User: What surface of the target does the binder cover?

Expert: It covers a mostly helical face of bacterial small ribosomal subunit protein bS20, rich in arginine and lysine, along with an adjoining loop. The structures and binding effects discussed here are all computed, and none is an experimental finding.

User: The binder is a 93-residue minibinder, and these are the sequences.

Target: MATHKSAEKRARQTIVRNQRNRQVMSTMKTAIRKLRDAIESKQLDKLDELFRETQSVIAVTRRKGVIHANNMARRISRLSAQVKKAKGVAK

Starting binder: MLEELRELLEEIRDKIIKRIPDLSEEEKNELEDVAEDLAERYKNGESLDELADDLEDFMGQFFNRVGGGKYYKLSDELLNEFMDFVAEAQASQ

The predicted pose of the binder on its target:
């Protein structure tokens, strides 16, 4: 009997979480887009700050459970490589 | 490069279908649709970085819904293959 009531509560919580997850994902995508726009526009003096801000947004997204840790790691890795390439840093 | 991308996306689709029993027809169609959509977007000029982000989003949602996270290792394996393709394609420029 508590199980049925608990299932209804979980269903409502899932709906609210899915709406929040879409908002959190949108915020992360905007931050990533802003960094990529700066790379494409060669705003080199802003890249370090924007990269740190974007990493923070991605980390928040993962902490909220919207993306998995490996998803976060892959996104950060690709963005780091893009920033390094834009700055002309030789490996 | 378009043909290599199509082949990789089809391979990813086929591996998912092979490894996950009991996928519905709707779920299989979803995998077909994303493979076709990403290839068409590449053909129309979208960057591999943007496609990689969208594949990451799709796989996260799909594997959360299918199996409730049980298949995350498969998802990671396939995404890493796709990211290797992206890195190789961009390095050849």
């Amino acid at each position: 009997m508590a199980t049925h009531k608990s299932a209804e509560k979980r269903a409502r919580q899932t709906i609210v979480r899915n709406q929040r997850n879409r908002q959190v994902m949108s915020t992360m995508k905007t931050a990533i887009r802003k960094l990529r726009d700066a790379i494409e526009s060669k705003q080199l003096d802003k890249l370090d700050e924007l990269f740190r801000e974007t990493q923070s947004v991605i980390a928040v997204t993962r902490r909220k459970g919207v993306i998995h840790a490996n998803n976060m790691a892959r996104r950060i890795s690709r963005l780091s490589a893009q920033v390094k390439k834009a700055k002309g840093v030789a490996k | 490069m378009l043909e290599e991308l199509r082949e990789l996306l089809e391979e990813i689709r086929d591996k998912i279908i092979k490894r996950i029993p009991d996928l519905s027809e709707e779920e299989k169609n979803e995998l077909e649709d994303v493979a076709e959509d990403l290839a068409e977007r590449y053909k129309n000029g979208e960057s591999l970085d943007e496609l990689a982000d969208d594949l990451e989003d799709f796989m996260g949602q799909f594997f959360n819904r299918v199996g409730g996270g049980k298949y995350y290792k498969l998802s990671d394996e396939l995404l890493n293959e796709f990211m290797d393709f992206v890195a190789e394609a961009q390095a050849s420029q």

Each variant makes swaps in the running best and is compared with it. What does E50T/D76E do?

Expert: It is predicted to impair binding greatly. Binder E50 originally forms a salt bridge with target R33, while binder D76 engages target N70 and R74. The variant cannot be placed reliably, and either swap could be responsible.

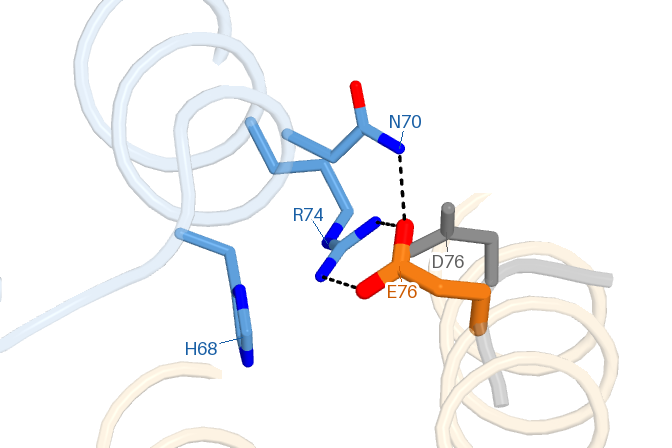
D76E near target H68, N70 and R74, with the old side chain gray, the new one orange and target residues blue. Throughout, dashed lines are the polar contacts of just the one model drawn; the text goes by what most predictions agree on, which may be fewer bonds.

User: What about N80D?

Expert: The modelled interaction gets weaker. N80, on binder helix 4, only grazes target R74. An acid might seem suited to that neighbor, but the variant's position is uncertain and the contacts offer no explanation.

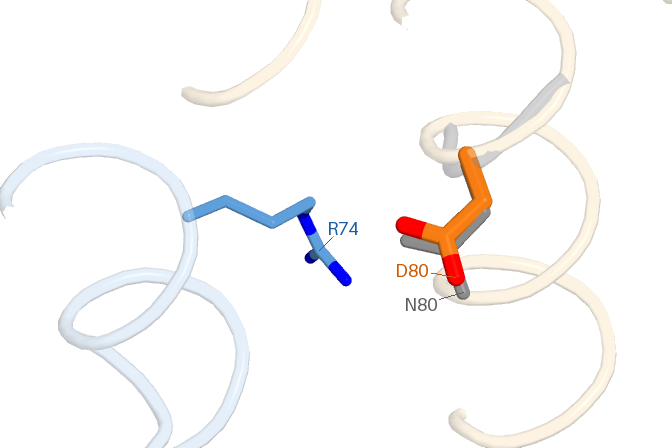
N80D laid onto the earlier pose, beside target R74.

User: And D57A?

Expert: Predicted affinity falls sharply, and no dependable pose emerges. On binder helix 3, D57 bridges to target K29 and R75. Alanine has no charge to pair with them, which probably explains the loss.

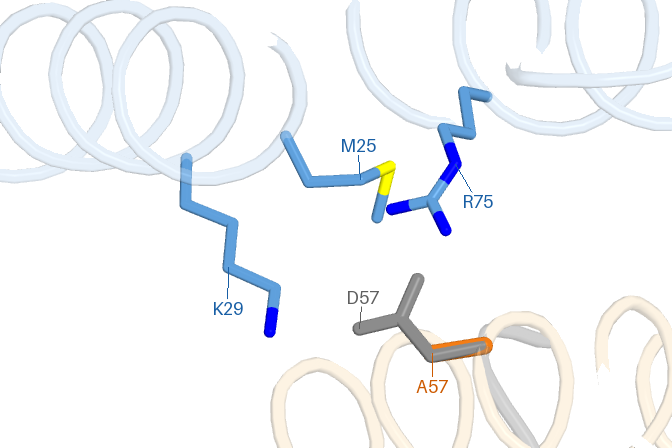
D57A laid onto the earlier pose, with target M25, K29 and R75.

User: How does G60L fare?

Expert: It is predicted to improve binding and becomes the running best. Glycine makes no lasting contact, whereas leucine rests against target loop residue I67, although binder E56 stops packing against target N71 and R75. Leucine plausibly helps by covering a hydrophobic patch and steadying helix 3.

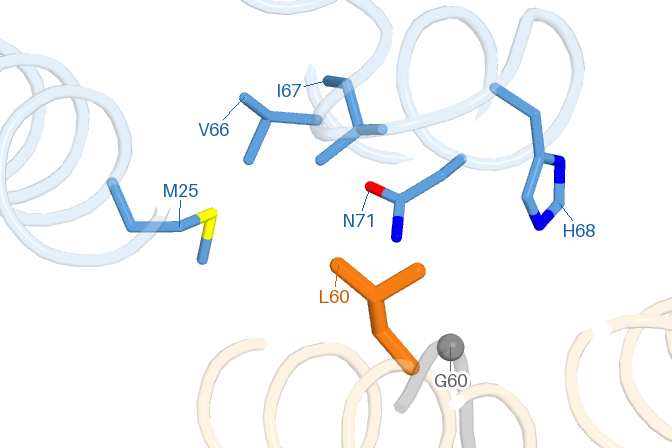
G60L among target M25, V66, I67, H68 and N71.

User: What happens with L79W?

Expert: A large predicted loss follows. Binder L79 lies against target R74, and with tryptophan the complex has no trustworthy arrangement. The bulky ring may not fit there.

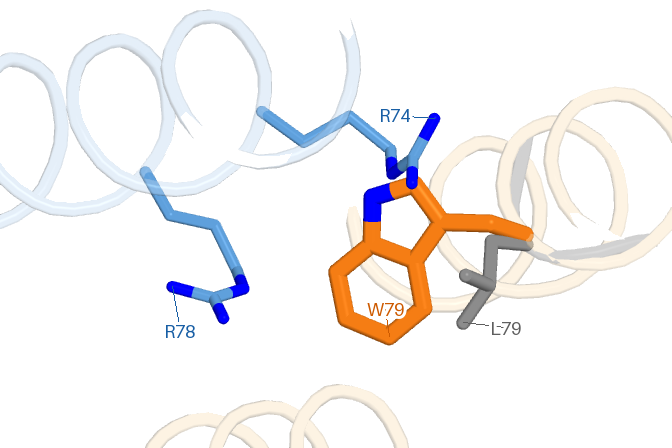
L79W laid onto the earlier pose, near target R74 and R78.

User: And D49E/E50D?

Expert: The pair is computed to be strongly unfavorable. Binder E49 retains the contact with target Q82 and adds salt bridges to R36 and R78. Binder D50 still pairs with target R33 and escapes the like charge of E40. However, binder A52 and M83 lose their packing against target R78 and R74, respectively. That packing may outweigh the added bridges.

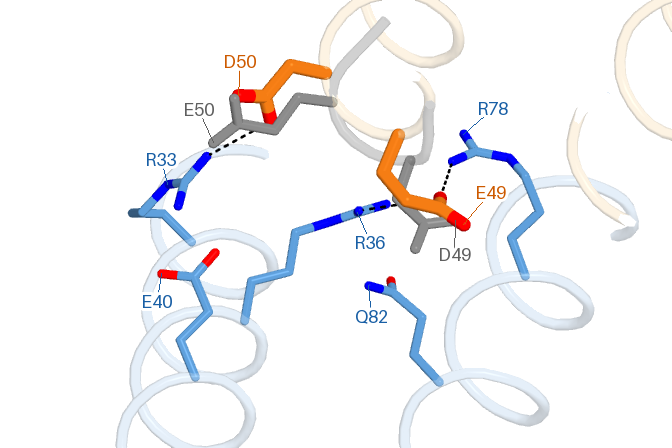
D49E/E50D with target R33, R36, E40, R78 and Q82.

User: What does E56D/S75M do?

Expert: Predicted affinity rises, so both swaps carry forward. Binder D56 keeps the hydrogen bond to target N71 and the salt bridge to R74, trading packing on R74 for a bridge to R78. Binder M75 brushes target N71, where serine had no stable contact. Binder D53 also gains packing, a salt bridge and a backbone hydrogen bond with target R75, while binder M83 leaves target R78. This variant alone cannot apportion the credit.

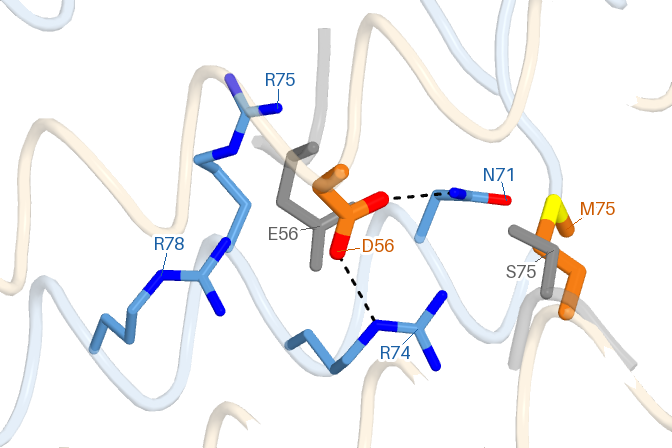
E56D/S75M with target N71, R74, R75 and R78.

User: What about N80Q?

Expert: The modelled interaction gets much weaker. In the running best, binder N80 hydrogen-bonds to target R74. Glutamine loses that bond, though binder Y72 gains one to target H68. The longer side chain probably misplaces the amide.

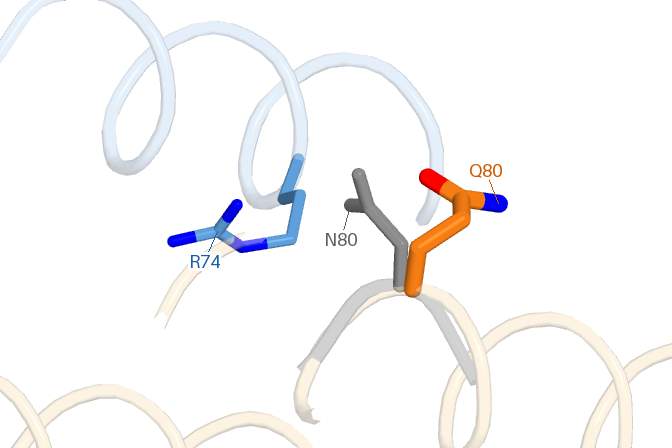
N80Q beside target R74.

User: And A52Q/L79D?

Expert: Binding is predicted to be severely impaired, with no reliable pose. Binder A52 and L79 pack against target R78 and R74, respectively. Arginine has a nonpolar stem that polar replacements may suit poorly, but the two effects cannot be separated.

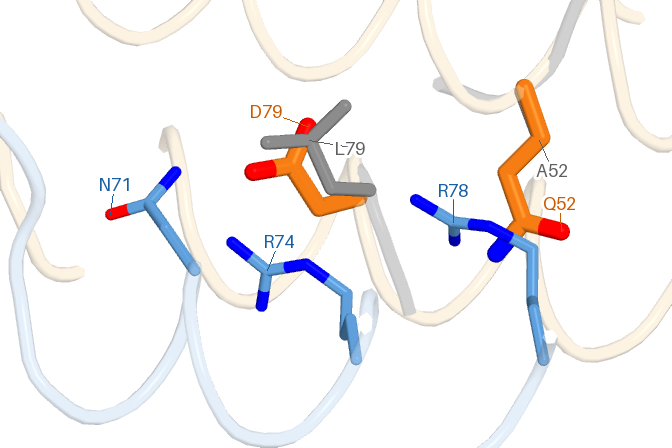
A52Q/L79D laid onto the earlier pose, with target N71, R74 and R78.

User: How does N80E fare?

Expert: Predicted affinity drops steeply. The binder cannot be positioned with confidence, so nothing shows glutamate replacing asparagine's bond to target R74. Taken with aspartate and glutamine, this suggests that both length and a neutral amide matter here.

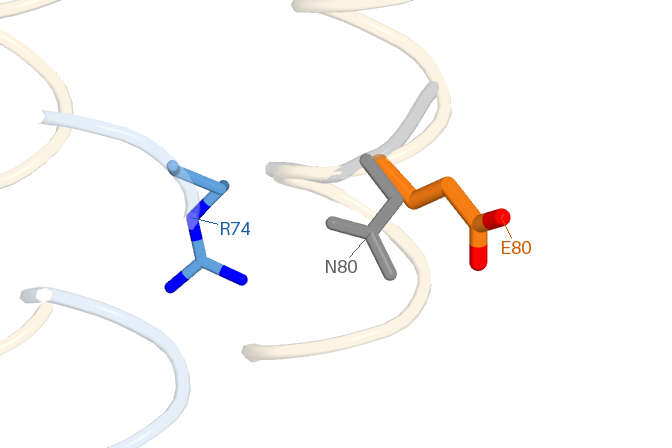
N80E laid onto the earlier pose, beside target R74.

User: What happens with Q90N?

Expert: It brings a predicted gain and joins the running best. Near the end of binder helix 4, glutamine has no consistent partner and asparagine only skims target K85. So faint a contact does not explain the result.

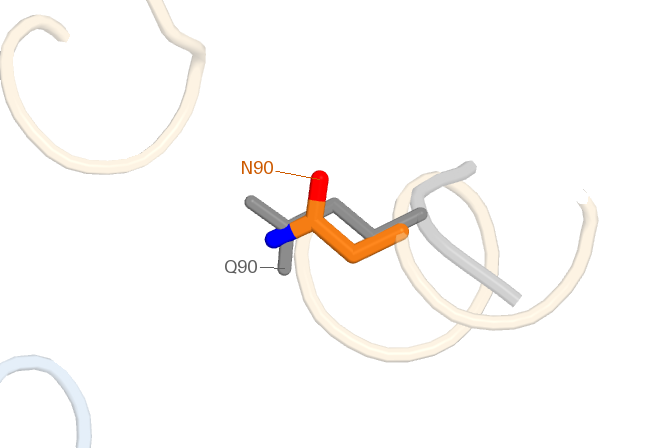
Q90N, with no target residue close enough to be drawn.

User: And D56E?

Expert: This reversal is computed to be highly unfavorable. Glutamate keeps the bonds to target N71 and R74 and packs against both, but loses the salt bridge to R78. With binder M75 unchanged, this supports a contribution from aspartate itself, perhaps because its shorter reach suits both arginines.

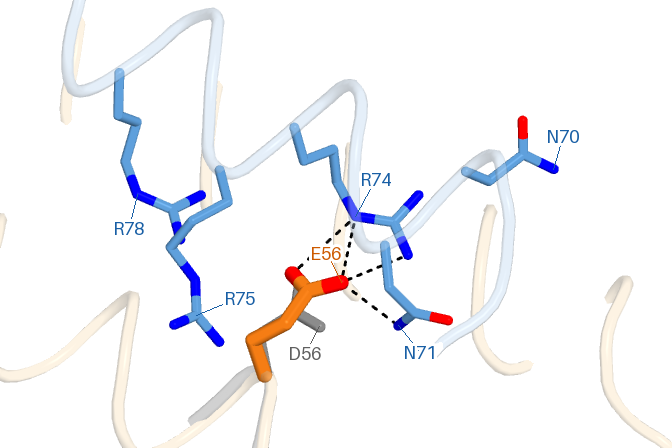
D56E among target N70, N71, R74, R75 and R78.

User: What about D56S?

Expert: The predicted loss is large, and the pose is unresolved. Serine is short but cannot replace aspartate's salt bridges to target R74 and R78. The position seems to need charge as well as the appropriate length.

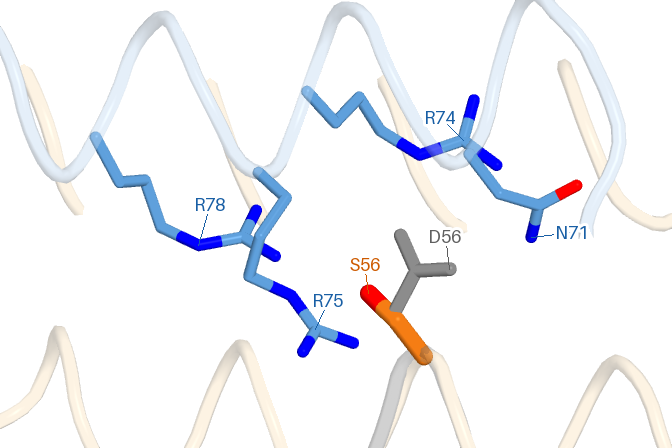
D56S laid onto the earlier pose, with target N71, R74, R75 and R78.

User: And L60N/N80D?

Expert: The modelled interaction weakens greatly, leaving no credible placement. The swaps remove the leucine that covers target I67 and H68 and the asparagine that bonds to target R74. N80D is already computed to be unfavorable alone, so the share due to L60N is unclear.

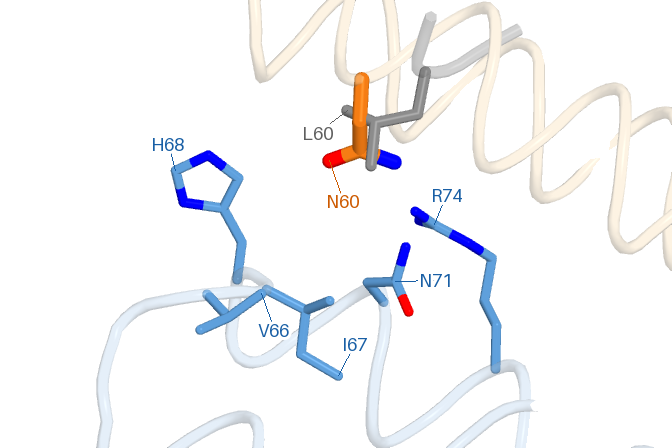
L60N near target V66, I67, H68, N71 and R74.

User: What does D56E/L60E do?

Expert: It is predicted to impair binding heavily. Binder E60 hydrogen-bonds to target H68 and N71 but gives up I67. Binder E56 loses the bridge to target R78 and the hydrogen bond to N71, and binder E50 and D53 lose some contacts too. D56E alone gives a large predicted loss, so L60E cannot be judged separately.

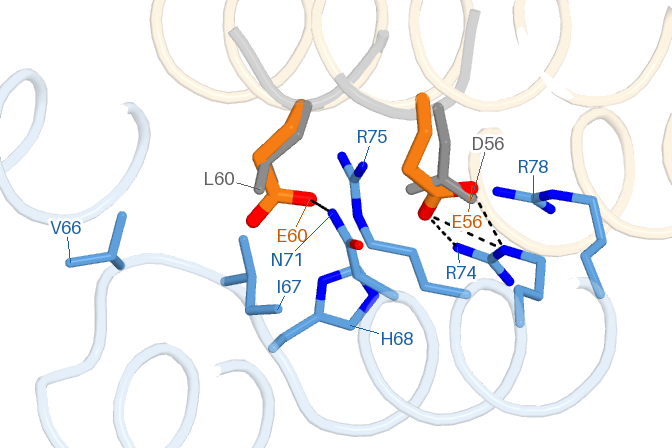
D56E/L60E with target I67, H68, N71, R74, R75 and R78.

User: How does D49Y fare?

Expert: Predicted affinity falls. Tyrosine extends the packing from target Q82 to R78 and A81, but binder D53 loses its packing and salt bridge with target R75, and binder D57 leaves target M25. The ring may nudge helix 3 out of position.

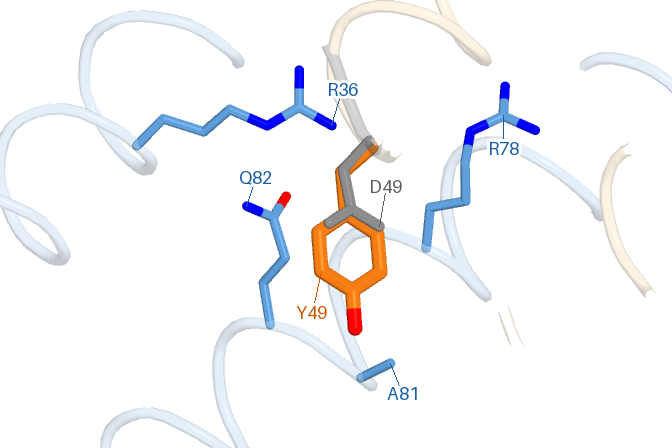
D49Y among target R36, R78, A81 and Q82.

User: And L60F?

Expert: The swap is computed to be very unfavorable. Phenylalanine still covers target I67 and H68 and also reaches N71, yet the distant salt bridge between binder E50 and target R33 disappears. Extra bulk may tilt the helix.

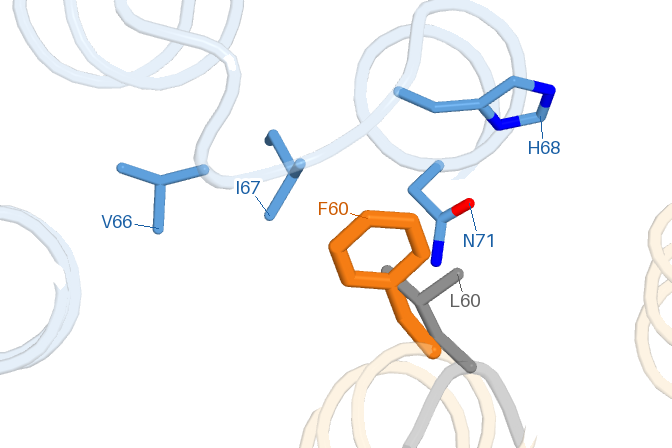
L60F beside target V66, I67, H68 and N71.

User: What about M75L?

Expert: A large predicted loss results. Binder L75 lightly touches target H68 and R74 instead of N71, and binder D76 gains contacts with H68. Meanwhile, binder D53 loses its bridge to target R75, D56 its hydrogen bond to target N71, and D57 its packing on target M25. Branched leucine may disturb neighbors that flexible methionine accommodates.

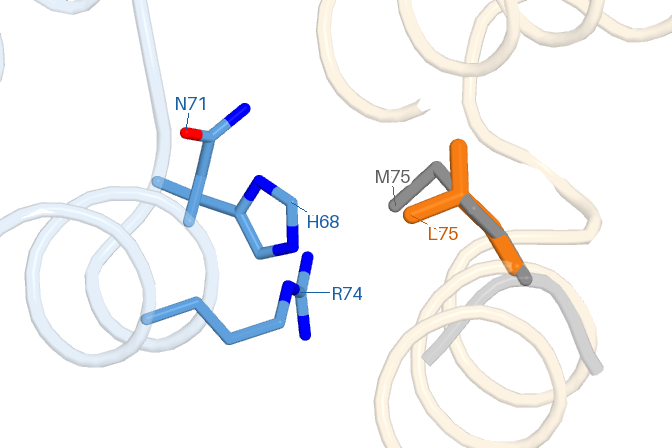
M75L near target H68, N71 and R74.

User: Which design is best overall?

Expert: The one carrying E56D/G60L/S75M/Q90N. Its predicted binding is far stronger than the starting binder's, and its interface is modelled with confidence.

Final binder: MLEELRELLEEIRDKIIKRIPDLSEEEKNELEDVAEDLAERYKNGESLDELADDLDDFMLQFFNRVGGGKYYKLMDELLNEFMDFVAEANASQ

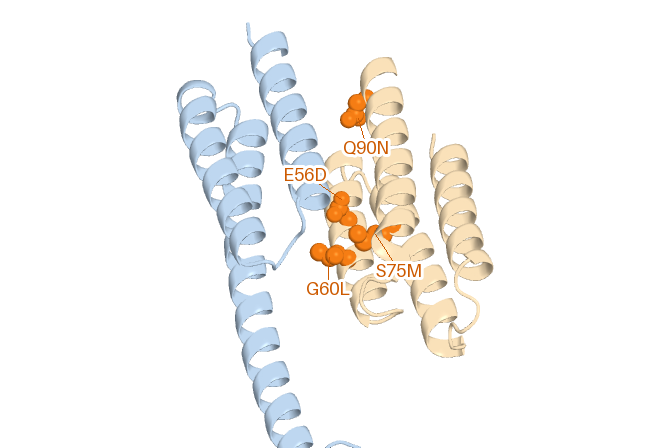
The final complex, with the target pale blue, the binder pale orange and the side chains that differ from the start as orange spheres.

User: What does this target want from a binder?

Expert: The predictions favor an acidic helix 3 facing the target's basic side chains. Binder E50 pairs with target R33, D53 with R36, R75 and R78, D56 with R74 and R78, and D57 with K29 and R75. At binder position 56, aspartate is preferred to both glutamate and serine.

They also favor modest nonpolar side chains: binder L60 against target I67 and H68, A52 against target R78, and L79 and M83 against target R74. Binder D76 and N80 give that same arginine polar partners, with asparagine the best residue tried at 80, and binder Y72 rests on target H68. Binder M75 and N90 are worth keeping, though their roles are less clear.

The predictions argue against aromatic rings at binder positions 49, 60 and 79, leucine at 75, and removing the charge at 56 or 57. Even on this positive surface, an added acid or extra contact can accompany a predicted loss, so each swap needs judging by what the whole interface retains.